# Nanobody design against a DUF4258 domain-containing protein (Rhodospirillales)

Target, a DUF4258 domain-containing protein from Rhodospirillales: MYEDEAETIRTMMRARARIIYSKHADRERMPEREITDRDVRTVLETCLEITQIRENDQGPVWSVEGHDLDGRRLRICVAVKARRNIVIVVTTIELK

Starting nanobody, with residues numbered sequentially along the chain: EVQLVESGGGLVQAGGSLRLSCVASGITFKYYMMAWYRQPPGNERDWVATIYQGLIKSADSVKGRFTVSRDNAKNTLYLQMNSLEPEDTATYYCWDNYNNIWGQGTLVTVSS

The predicted pose of the binder on its target:
Amino acid sequence: MYEDEAETIRTMMRARARIIYSKHADRERMPEREITDRDVRTVLETCLEITQIRENDQGPVWSVEGHDLDGRRLRICVAVKARRNIVIVVTTIELK
Amino acid sequence: EVQLVESGGGLVQAGGSLRLSCVASGITFKYYMMAWYRQPPGNERDWVATIYQGLIKSADSVKGRFTVSRDNAKNTLYLQMNSLEPEDTATYYCWDNYNNIWGQGTLVTVSS
């Protein structure tokens, strides 16, 4: 589902999109689950699927799912600024 | 059409070695994240190891005993398993992240 968007994020990451982390993701979720910048980049580059796109006050947020190099399944919620080749990480979630 | 075929499983005594192969067809192998998983009898499928480009990671339970490698010219992923233990008994699957496909699996039985 959302396969066009999944290919968009894969393409952006292969083109070395800049990642910006929200304070929530950087200060809370990523340390809490020992999720690194490398883990986030891996999931976004090799996106398994996008499970949801939700509209919020600042625009659409994509729920990107995939596996990190350690075999964990992660959900990386991102706002995509395709024209600027920027991906903003809103939160990270470790899935079971 | 993309297809993954595992082979090399069998019965081996504890302390022994096996090498599993996973032959991929219908893809350009070098670009993809590939992984090995295993499913012990009556249990969930567990991650074993991942290879992506030049990066390799393995589960703690197999570190130092199992080695992942690939031969891009043969479109083949390998899992070298050394110092096998009865707990390694499982059906081993290779997985292609990009196409989200699994092979049929190859059974490894490690006896005491």
């Amino acid at each position: 589902m959302y396969e066009d968007e999944a290919e968009t994020i894969r393409t952006m990451m292969r083109a070395r999109a800049r990642i910006i982390y929200s304070k929530h993701a950087d200060r809370e979720r990523m340390p809490e689950r020992e999720i690194t910048d490398r883990d986030v980049r891996t999931v976004l580059e090799t996106c398994l699927e996008i499970t949801q796109i939700r509209e919020n006050d600042q625009g659409p947020v994509w729920s990107v799912e995939g596996h990190d190099l350690d075999g964990r399944r992660l959900r990386i919620c991102v706002a995509v600024k395709a024209r600027r080749n920027i991906v903003i990480v809103v939160t990270t979630i470790e899935l079971k | 059409e993309v297809q993954l075929v595992e082979s090399g499983g069998g019965l081996v005594q504890a302390g022994g070695s096996l090498r599993l192969s996973c032959v991929a067809s219908g893809i350009t192998f070098k670009y993809y994240m590939m992984a090995w998983y295993r499913q012990p009898p009556g249990n969930e499928r567990d991650w074993v190891a991942t290879i992506y480009q030049g990066l390799i990671k393995s589960a703690d339970s197999v570190k130092g005993r199992f080695t992942v490698s690939r031969d891009n010219a043969k479109n083949t992923l390998y899992l070298q398993m050394n110092s096998l233990e009865p707990e390694d008994t499982a059906t081993y699957y290779c997985w292609d992240n990009y196409n989200n496909i699994w092979g049929q699996g190859t059974l490894v039985t490690v006896s005491s």

The structures and binding outcomes on this page are all computed, not measured, and would need experiments to confirm them.

1. The first design carries three mutations, Y31R, T50N and Y52R. Tyr31 sits in the binder's CDR1, while Thr50 and Tyr52 sit in CDR2. The starting nanobody, which is the first incumbent, has no reliable modelled placement on the target, so what these residues touch cannot be stated. The Y31R, T50N, Y52R variant shows reduced predicted binding to the target, and the starting nanobody remains the incumbent. The new side chains have no dependable placement either. Two of the mutations add positive charge and one swaps a small polar residue for another, but the contacts do not show which of them matters.

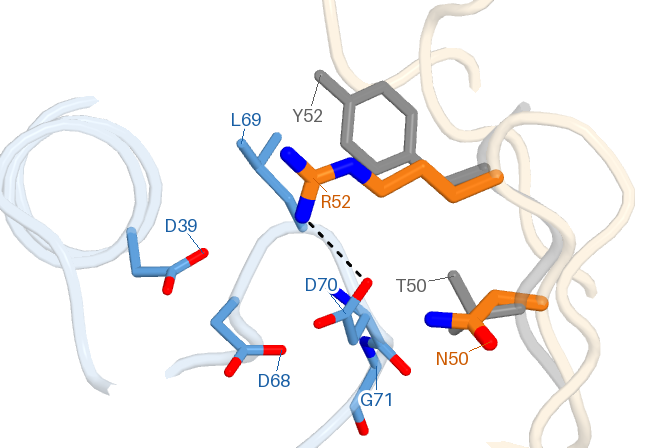
Close-up of Y52R and T50N, with the old binder laid onto the new pose: old side chains gray, new ones orange, and target residues Asp39, Asp68, Leu69, Asp70 and Gly71 blue. These views use one predicted model apiece and draw its polar contacts as dashes; the text counts only contacts that most of the models share.

2. This design combines Y52K and K57D in CDR2 with N97W in CDR3. The incumbent is still the starting nanobody, so the old contacts are again unknown. With Y52K, K57D and N97W, the binder is predicted to bind the target less tightly, and the incumbent stays. No trustworthy contacts appear for Lys52, Asp57 or Trp97. K57D reverses a charge and N97W puts a large aromatic ring in place of a small polar side chain, yet the model offers no basis for choosing between them as the cause.

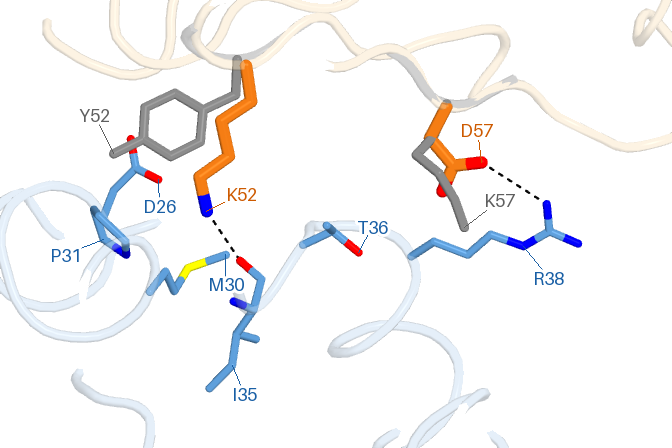
Close-up of Y52K and K57D, with the old binder laid onto the new pose and target residues including Asp26, Met30, Ile35 and Arg38.

3. Here M33Y in CDR1, K57R in CDR2 and N97Q in CDR3 are made together on the starting nanobody, whose contacts at these positions remain unresolved. Introducing M33Y, K57R and N97Q is predicted to raise binding to the target by a large margin, and this design becomes the incumbent. It also has a confident pose. Tyr33 lies against the target's Thr42, Thr46, His67 and Asp68, and hydrogen-bonds to the backbone of Asp68. Arg57 touches Leu69 and forms a salt bridge with Asp70. Gln97 contacts Thr46, Leu48, Gly66 and His67, with hydrogen bonds to Thr46 and to the backbone of His67. The new residues plausibly suit a patch that mixes polar and nonpolar groups, but the gain belongs to the trio, not to any one member.

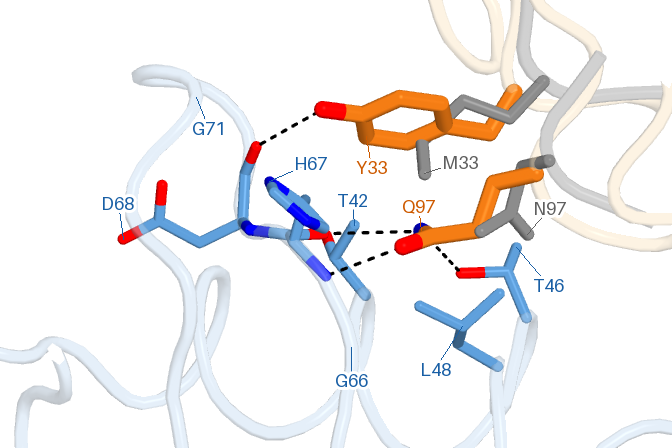
Close-up of M33Y and N97Q, with target residues including Thr42, Thr46, Leu48, His67 and Asp68.

4. A single mutation, Q97N, now returns CDR3 position 97 to the starting residue while Tyr33 and Arg57 stay. In the incumbent, Gln97 touches the target's Thr46, Leu48, Gly66 and His67 and makes the two hydrogen bonds described above. The predicted affinity flag for Q97N reads DOWN, and by a wide margin, so the incumbent is kept. Asn97 retains only marginal contact with Thr46 and Leu48. Elsewhere, Tyr33 loses its contact with Asp68, and the hydrogen bonds from Tyr37 to His67 and from Tyr98 to Arg14 disappear, while Tyr52 gains contact with Glu45. Asn has the same amide group as Gln on a shorter side chain, so reach is the likely problem.

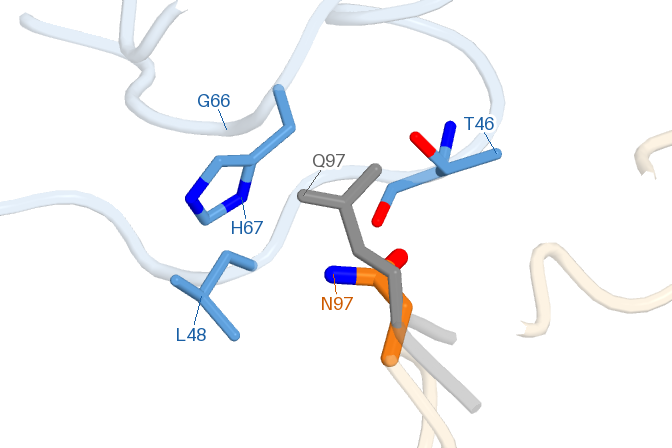
Close-up of Q97N, with target residues Thr46, Leu48, Gly66 and His67.

5. T50K in CDR2 and Y98N in CDR3 are tried together. In the incumbent, Thr50 makes only slight contact with the target's Leu69, whereas Tyr98 lies against Arg10 and hydrogen-bonds to Arg14. The T50K, Y98N variant has been scored against the incumbent, and its predicted binding is judged far worse. The incumbent stays. The variant has no reliable pose, so neither Lys50 nor Asn98 can be assigned a contact. Losing the aromatic ring at 98 may contribute, as may the added charge and length at 50, and the pair cannot be separated.

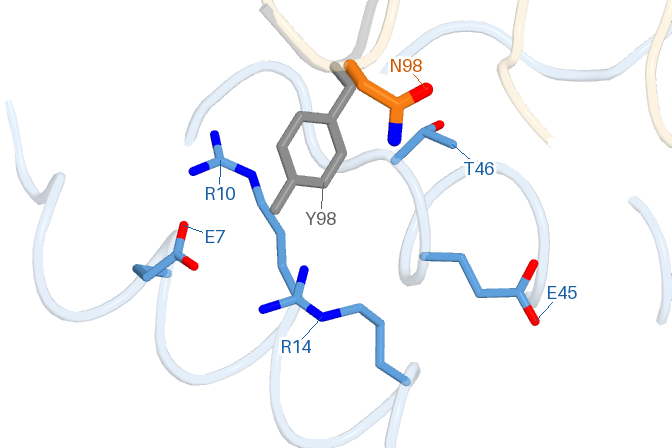
Close-up of Y98N, with the variant laid onto the earlier design's pose and target residues including Glu7, Arg10, Arg14 and Glu45.

6. L55D changes one CDR2 residue. In the incumbent, Leu55 rests against the target's Arg38 and Leu69. So here's the deal with the L55D variant: it is predicted to bind the target better, and it becomes the incumbent. Asp55 keeps its contact with Leu69 and forms a salt bridge with Arg38. Nearby, Gln53 gains a hydrogen bond to Arg38, and Tyr52 gains contacts with Arg38 and Glu45. An acidic side chain facing a basic one is a plausible source of the gain, although the neighbours' new contacts may matter as much.

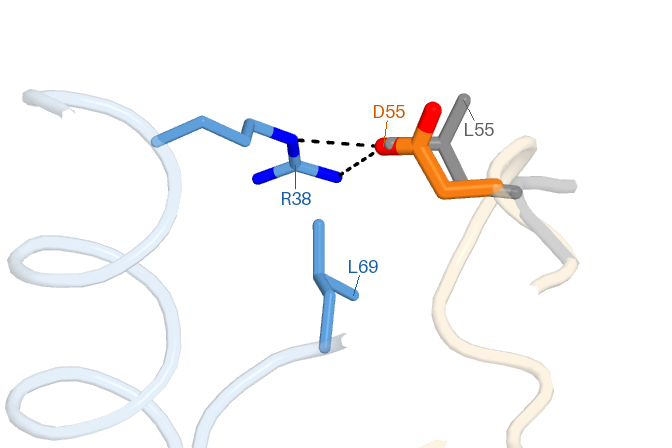
Close-up of L55D, with target residues Arg38 and Leu69.

7. Three CDR3 mutations arrive at once: Q97K, Y98F and N100D. In the incumbent, Gln97 has its contacts and hydrogen bonds around the target's Thr46 and His67, Tyr98 touches Arg10 and hydrogen-bonds to Arg14, and Asn100 lies against Leu48. The Q97K, Y98F, N100D variant shows strongly reduced predicted binding to the target, and the incumbent stays. No confident pose remains. Phe98 keeps an aromatic ring but lacks the hydroxyl of Tyr, which may cost the polar contact with Arg14. With all three positions altered, however, the blame cannot be divided.

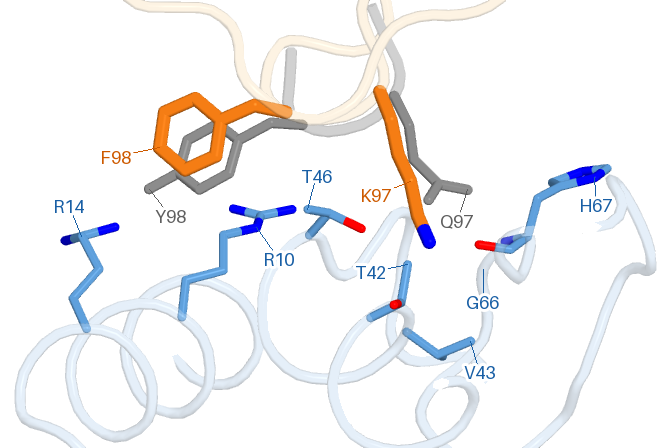
Close-up of Q97K and Y98F, with the variant laid onto the earlier design's pose and target residues including Arg10, Arg14, Thr46 and His67.

8. Y52F in CDR2 is paired with N100V in CDR3. Tyr52 in the incumbent spans the target's Arg38, Thr42, Glu45, Thr46 and Leu69, and hydrogen-bonds to Glu45. Asn100 contacts Leu48. With Y52F and N100V, the binder is predicted to bind the target far less tightly, so the incumbent is retained. The new residues have no dependable contacts. Phe52 cannot replace a hydrogen bond made by the Tyr hydroxyl, which may be part of the loss, but this pair does not show how much Val100 adds.

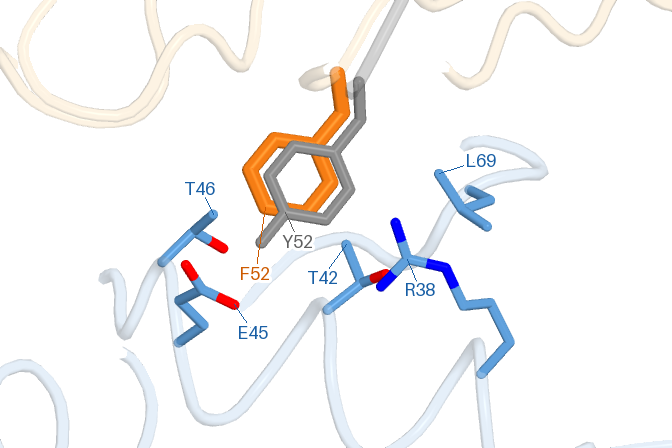
Close-up of Y52F, with target residues Arg38, Thr42, Glu45, Thr46 and Leu69.

9. This design joins Y33L in CDR1 to Q97G in CDR3. In the incumbent, Tyr33 contacts the target's Thr42, Thr46, His67 and Asp68 and hydrogen-bonds to the Asp68 backbone, while Gln97 holds its position around Thr46 and His67. Introducing Y33L and Q97G is predicted to lower binding to the target by a large margin, and the incumbent stays. The confident pose is lost. Leu33 has no polar group to offer, and Gly97 has no side chain beyond hydrogen, so both positions probably give up useful contacts.

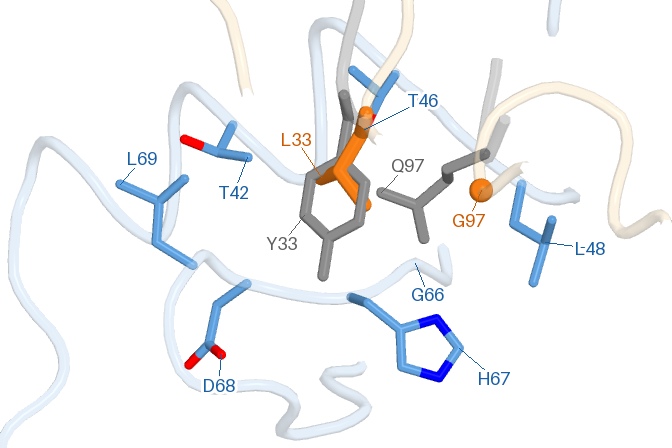
Close-up of Y33L and Q97G, with target residues including Thr42, Thr46, His67 and Asp68.

10. Two CDR2 mutations, T50I and Y52D, are combined. Thr50 contacts the target's Leu69 in the incumbent, and Tyr52 covers Arg38, Thr42, Glu45, Thr46 and Leu69 while hydrogen-bonding to Glu45. The predicted affinity flag for T50I with Y52D is DOWN, again by a wide margin, and the incumbent is unchanged. Neither new residue has a reliable placement. Asp52 removes the aromatic ring and brings negative charge towards Glu45, a plausible cost, though the part played by Ile50 stays unknown.

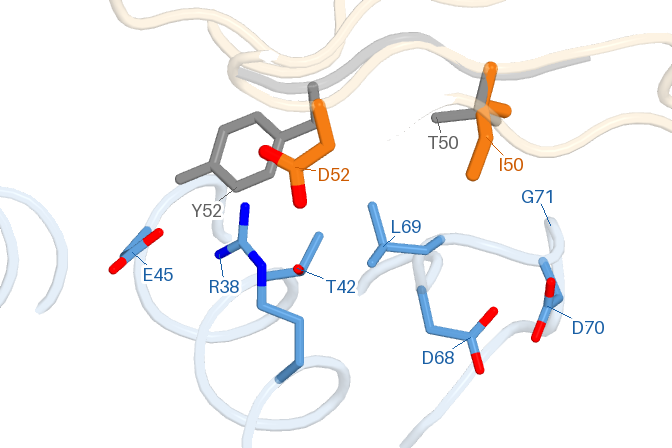
Close-up of Y52D and T50I, with the variant laid onto the earlier design's pose and target residues including Arg38, Thr42, Glu45 and Leu69.

11. Y33T tests CDR1 position 33 alone. The Tyr33 being replaced contacts the target's Thr42, Thr46, His67 and Asp68 and hydrogen-bonds to the backbone of Asp68. The Y33T variant has been scored against the incumbent, and its predicted binding is judged worse. The incumbent stays. Thr33 makes only faint contact with Thr42, Glu45 and Leu69. Tyr52 loses its contacts with Thr42 and Glu45, including the hydrogen bond. Some contacts are gained: Arg57 forms a salt bridge with Asp39 and touches Asp70, and the backbone of Tyr98 hydrogen-bonds to Arg14. These do not appear to make up for the much smaller, non-aromatic side chain at 33.

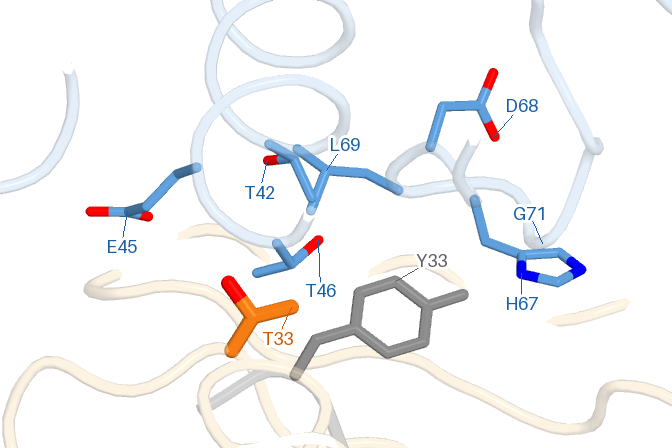
Close-up of Y33T, with target residues including Thr42, Glu45, Thr46, His67 and Asp68.

12. Y52R and D55F in CDR2 are combined with Y98W in CDR3. In the incumbent, Tyr52 has its broad contacts and its hydrogen bond to the target's Glu45, Asp55 forms a salt bridge with Arg38 and touches Leu69, and Tyr98 contacts Arg10 and hydrogen-bonds to Arg14. So here's the deal with the Y52R, D55F, Y98W variant: it is predicted to bind the target far worse, and the incumbent stays. No confident contacts remain at the three positions. Arg52 would bring positive charge near the target's Arg38, a possible penalty, but the three changes cannot be told apart.

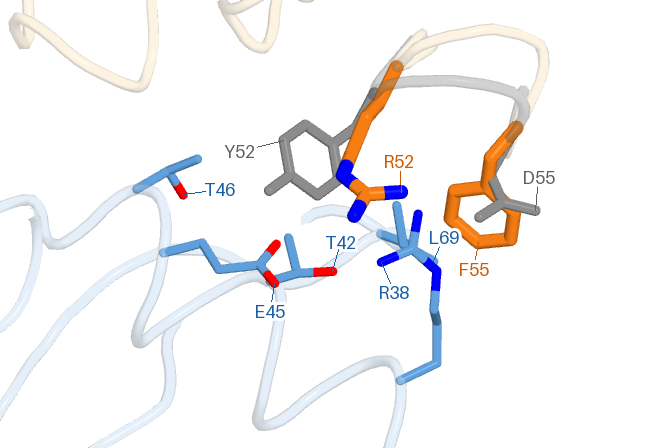
Close-up of Y52R and D55F, with the variant laid onto the earlier design's pose and target residues Arg38, Thr42, Glu45, Thr46 and Leu69.

13. F29L and M34L both fall in CDR1. In the incumbent, neither Phe29 nor Met34 has a lasting contact with the target. The F29L, M34L variant shows improved predicted binding to the target, and it becomes the incumbent. Leu29 and Leu34 do not make steady contacts either, so the interface does not explain the gain. Both mutations exchange one nonpolar side chain for another. Any benefit may be indirect, and the pair does not show whether one or both residues supply it.

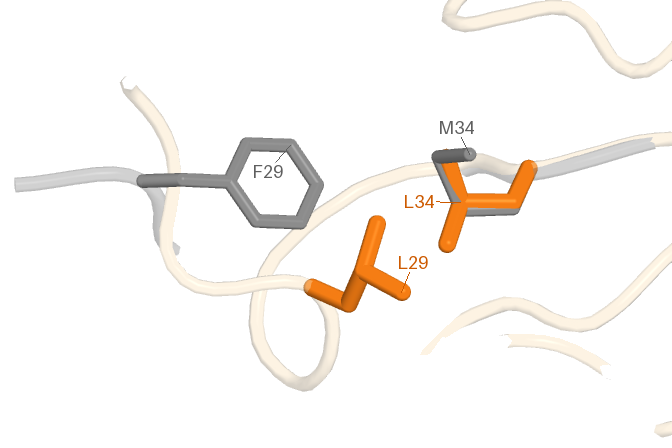
Close-up of F29L and M34L, with the old binder laid onto the new pose; no target residue is close enough to be drawn.

14. D55V revisits CDR2 position 55. Asp55 in the incumbent forms a salt bridge with the target's Arg38 and touches Leu69. With D55V, the binder is predicted to bind the target about as tightly, and the incumbent is kept. Val55 contacts Arg38 but not Leu69, and Gln53 loses its hydrogen bond to Arg38. The salt bridge therefore does not seem essential in this background, perhaps because a nonpolar side chain can still rest against Arg38.

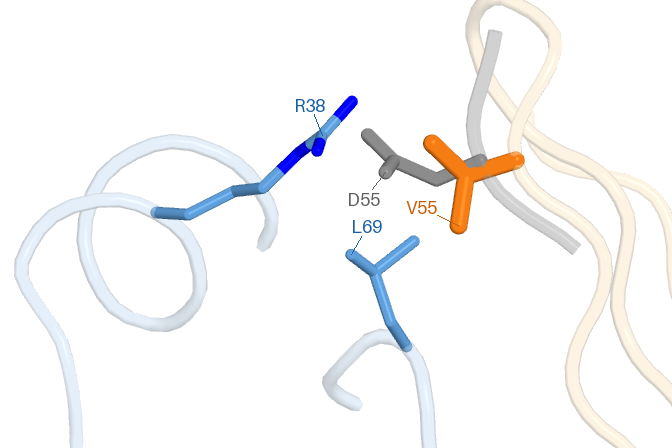
Close-up of D55V, with target residues Arg38 and Leu69.

15. Y52F is now made alone in CDR2. Tyr52 in the incumbent contacts the target's Arg38, Thr42, Thr46 and Leu69 and hydrogen-bonds to Glu45. Introducing Y52F is predicted to lower binding to the target, and the incumbent stays. Phe52 still covers the same residues and also touches Glu45, but without a hydrogen bond. Gln97 gains a hydrogen bond to the Thr46 backbone, while Tyr98 loses its hydrogen bond to Arg14. Since the ring's contacts largely survive, the missing hydroxyl is the likeliest cost.

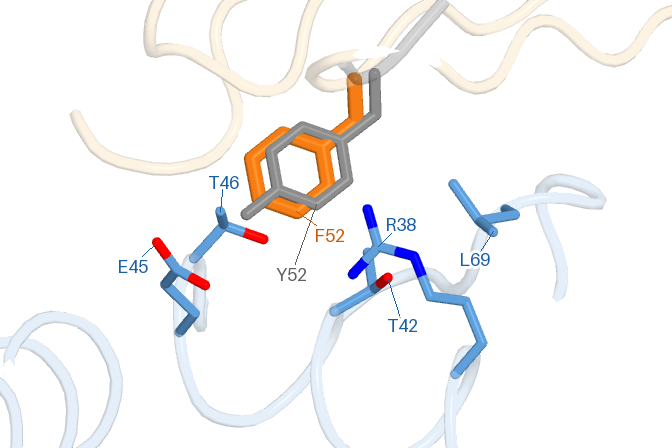
Close-up of Y52F, with target residues Arg38, Thr42, Glu45, Thr46 and Leu69.

16. T50W is a single CDR2 mutation at a position where, in the incumbent, Thr50 contacts the target's Leu69. The predicted affinity flag for T50W is DOWN, by a large margin, and the incumbent remains. The variant has no confident pose, so no contact can be assigned to Trp50. Trp is far bulkier than Thr, and the space beside Leu69 may not accommodate it.

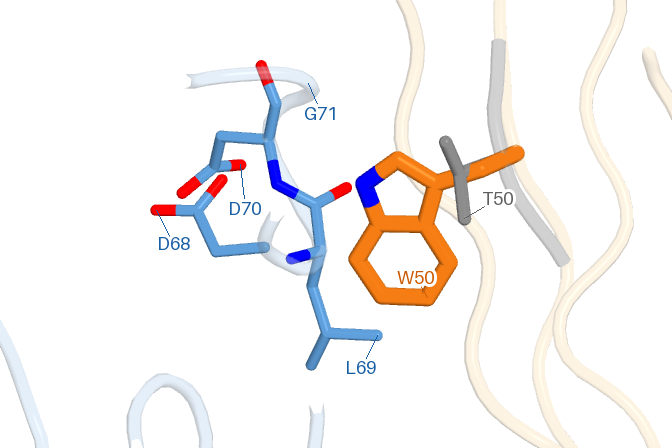
Close-up of T50W, with the variant laid onto the earlier design's pose and target residues Asp68, Leu69, Asp70 and Gly71.

17. Y33N in CDR1 and Y52A in CDR2 replace two tyrosines together. In the incumbent, Tyr33 contacts the target's Thr42, Thr46, His67 and Asp68 and hydrogen-bonds to the Asp68 backbone, while Tyr52 contacts Arg38, Thr42, Thr46 and Leu69 and hydrogen-bonds to Glu45. The Y33N, Y52A variant has been scored against the incumbent, and its predicted binding is judged far worse. The incumbent stays. No reliable pose survives. Two aromatic rings that share Thr42 and Thr46 are gone, which probably strips away much of the contact surface.

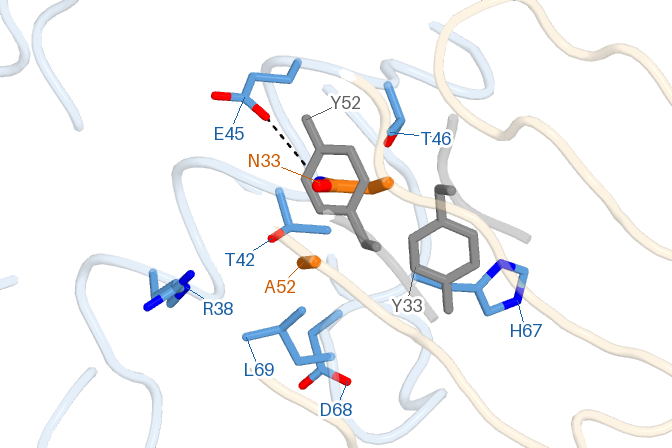
Close-up of Y33N and Y52A, with target residues including Arg38, Thr42, Glu45, Thr46, His67 and Asp68.

18. Y33I and Y52F alter the same two positions with nonpolar residues. The incumbent's Tyr33 and Tyr52 have the contacts and hydrogen bonds just described. So here's the deal with the Y33I, Y52F variant: it is predicted to bind the target far worse, and the incumbent stays. Ile33 has only faint contact with Thr42, Thr46 and Leu69, and Phe52 keeps only Leu69. The hydrogen bonds from Tyr37 to His67 and from Gln53 to Arg38 are lost. Asp55 shifts its contact from Leu69 to Arg38, and Arg57 ends up near Arg38, which has the same charge. A new hydrogen bond from the Tyr98 backbone to Arg14 does not appear to compensate. Both replacements lack the Tyr hydroxyl, a probable part of the loss.

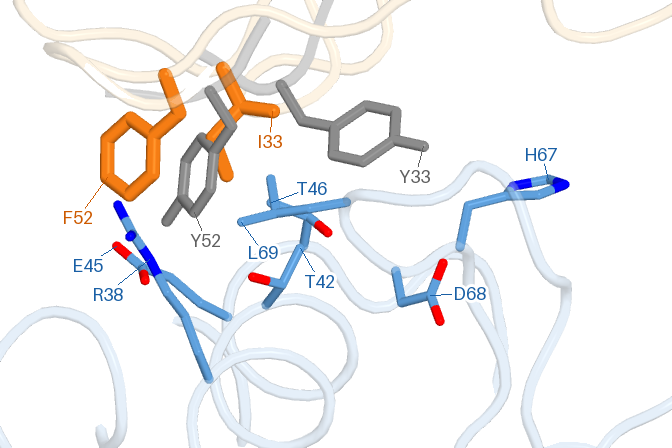
Close-up of Y33I and Y52F, with target residues including Arg38, Thr42, Glu45, Thr46, His67 and Asp68.

The overall best is design 13, which carries M33Y, K57R, N97Q, L55D, F29L and M34L relative to the start. It is predicted to bind far better than the starting nanobody, and its modelled interface is confident.

Overall best design: EVQLVESGGGLVQAGGSLRLSCVASGITLKYYYLAWYRQPPGNERDWVATIYQGDIRSADSVKGRFTVSRDNAKNTLYLQMNSLEPEDTATYYCWDQYNNIWGQGTLVTVSS

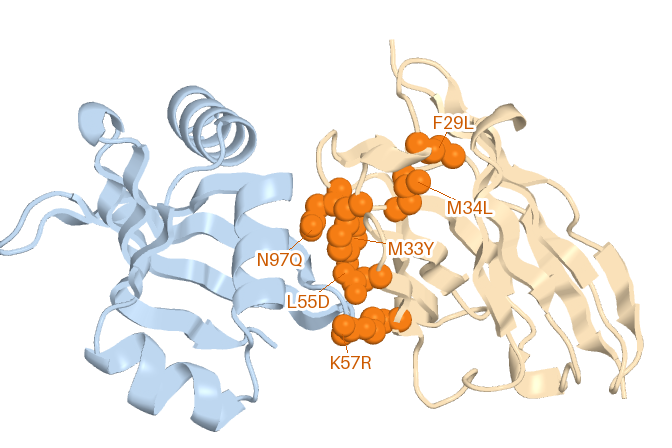
The whole final complex, with the target pale blue, the binder pale orange, and the side chains that differ from the start shown as orange spheres.

## What this target wants from a binder

The predictions favor Tyr at positions 33 and 52, where an aromatic ring and a hydroxyl work together against the target's Thr42 and Thr46, with polar partners at Asp68 and Glu45. Thr at 33 and Phe at 52 each cost predicted binding when tested alone, and every other replacement tried in the confident pose also does worse, though always in combination.

Position 97 favors Gln, which is long enough and polar enough to engage Thr46 and His67. Asn is far worse by itself, so shortening this side chain is best avoided. Lys and Gly also fail, but alongside other mutations. At position 98, Tyr meets Arg10 and Arg14. Asn, Phe and Trp all appear in losing combinations, so keeping Tyr is the cautious choice, not a proven need.

Position 50, beside Leu69, favors the small Thr. Trp alone is strongly disfavored, and the evidence against Lys and Ile is confounded by their partners. Position 55 is more forgiving: Asp improves on Leu and can pair with Arg38, yet Val later performs about equally. Arg57 forms a salt bridge with Asp70, but its own contribution is never isolated, and neither is that of Asn100, which touches Leu48. Leu at 29 and 34 helps as a pair for reasons the contacts do not reveal.

Trp47 and Trp95 add contacts with Asp70 and Gly71, and with Leu48 and His67, while Tyr37 hydrogen-bonds to His67. None of the three is varied here, so their importance remains open.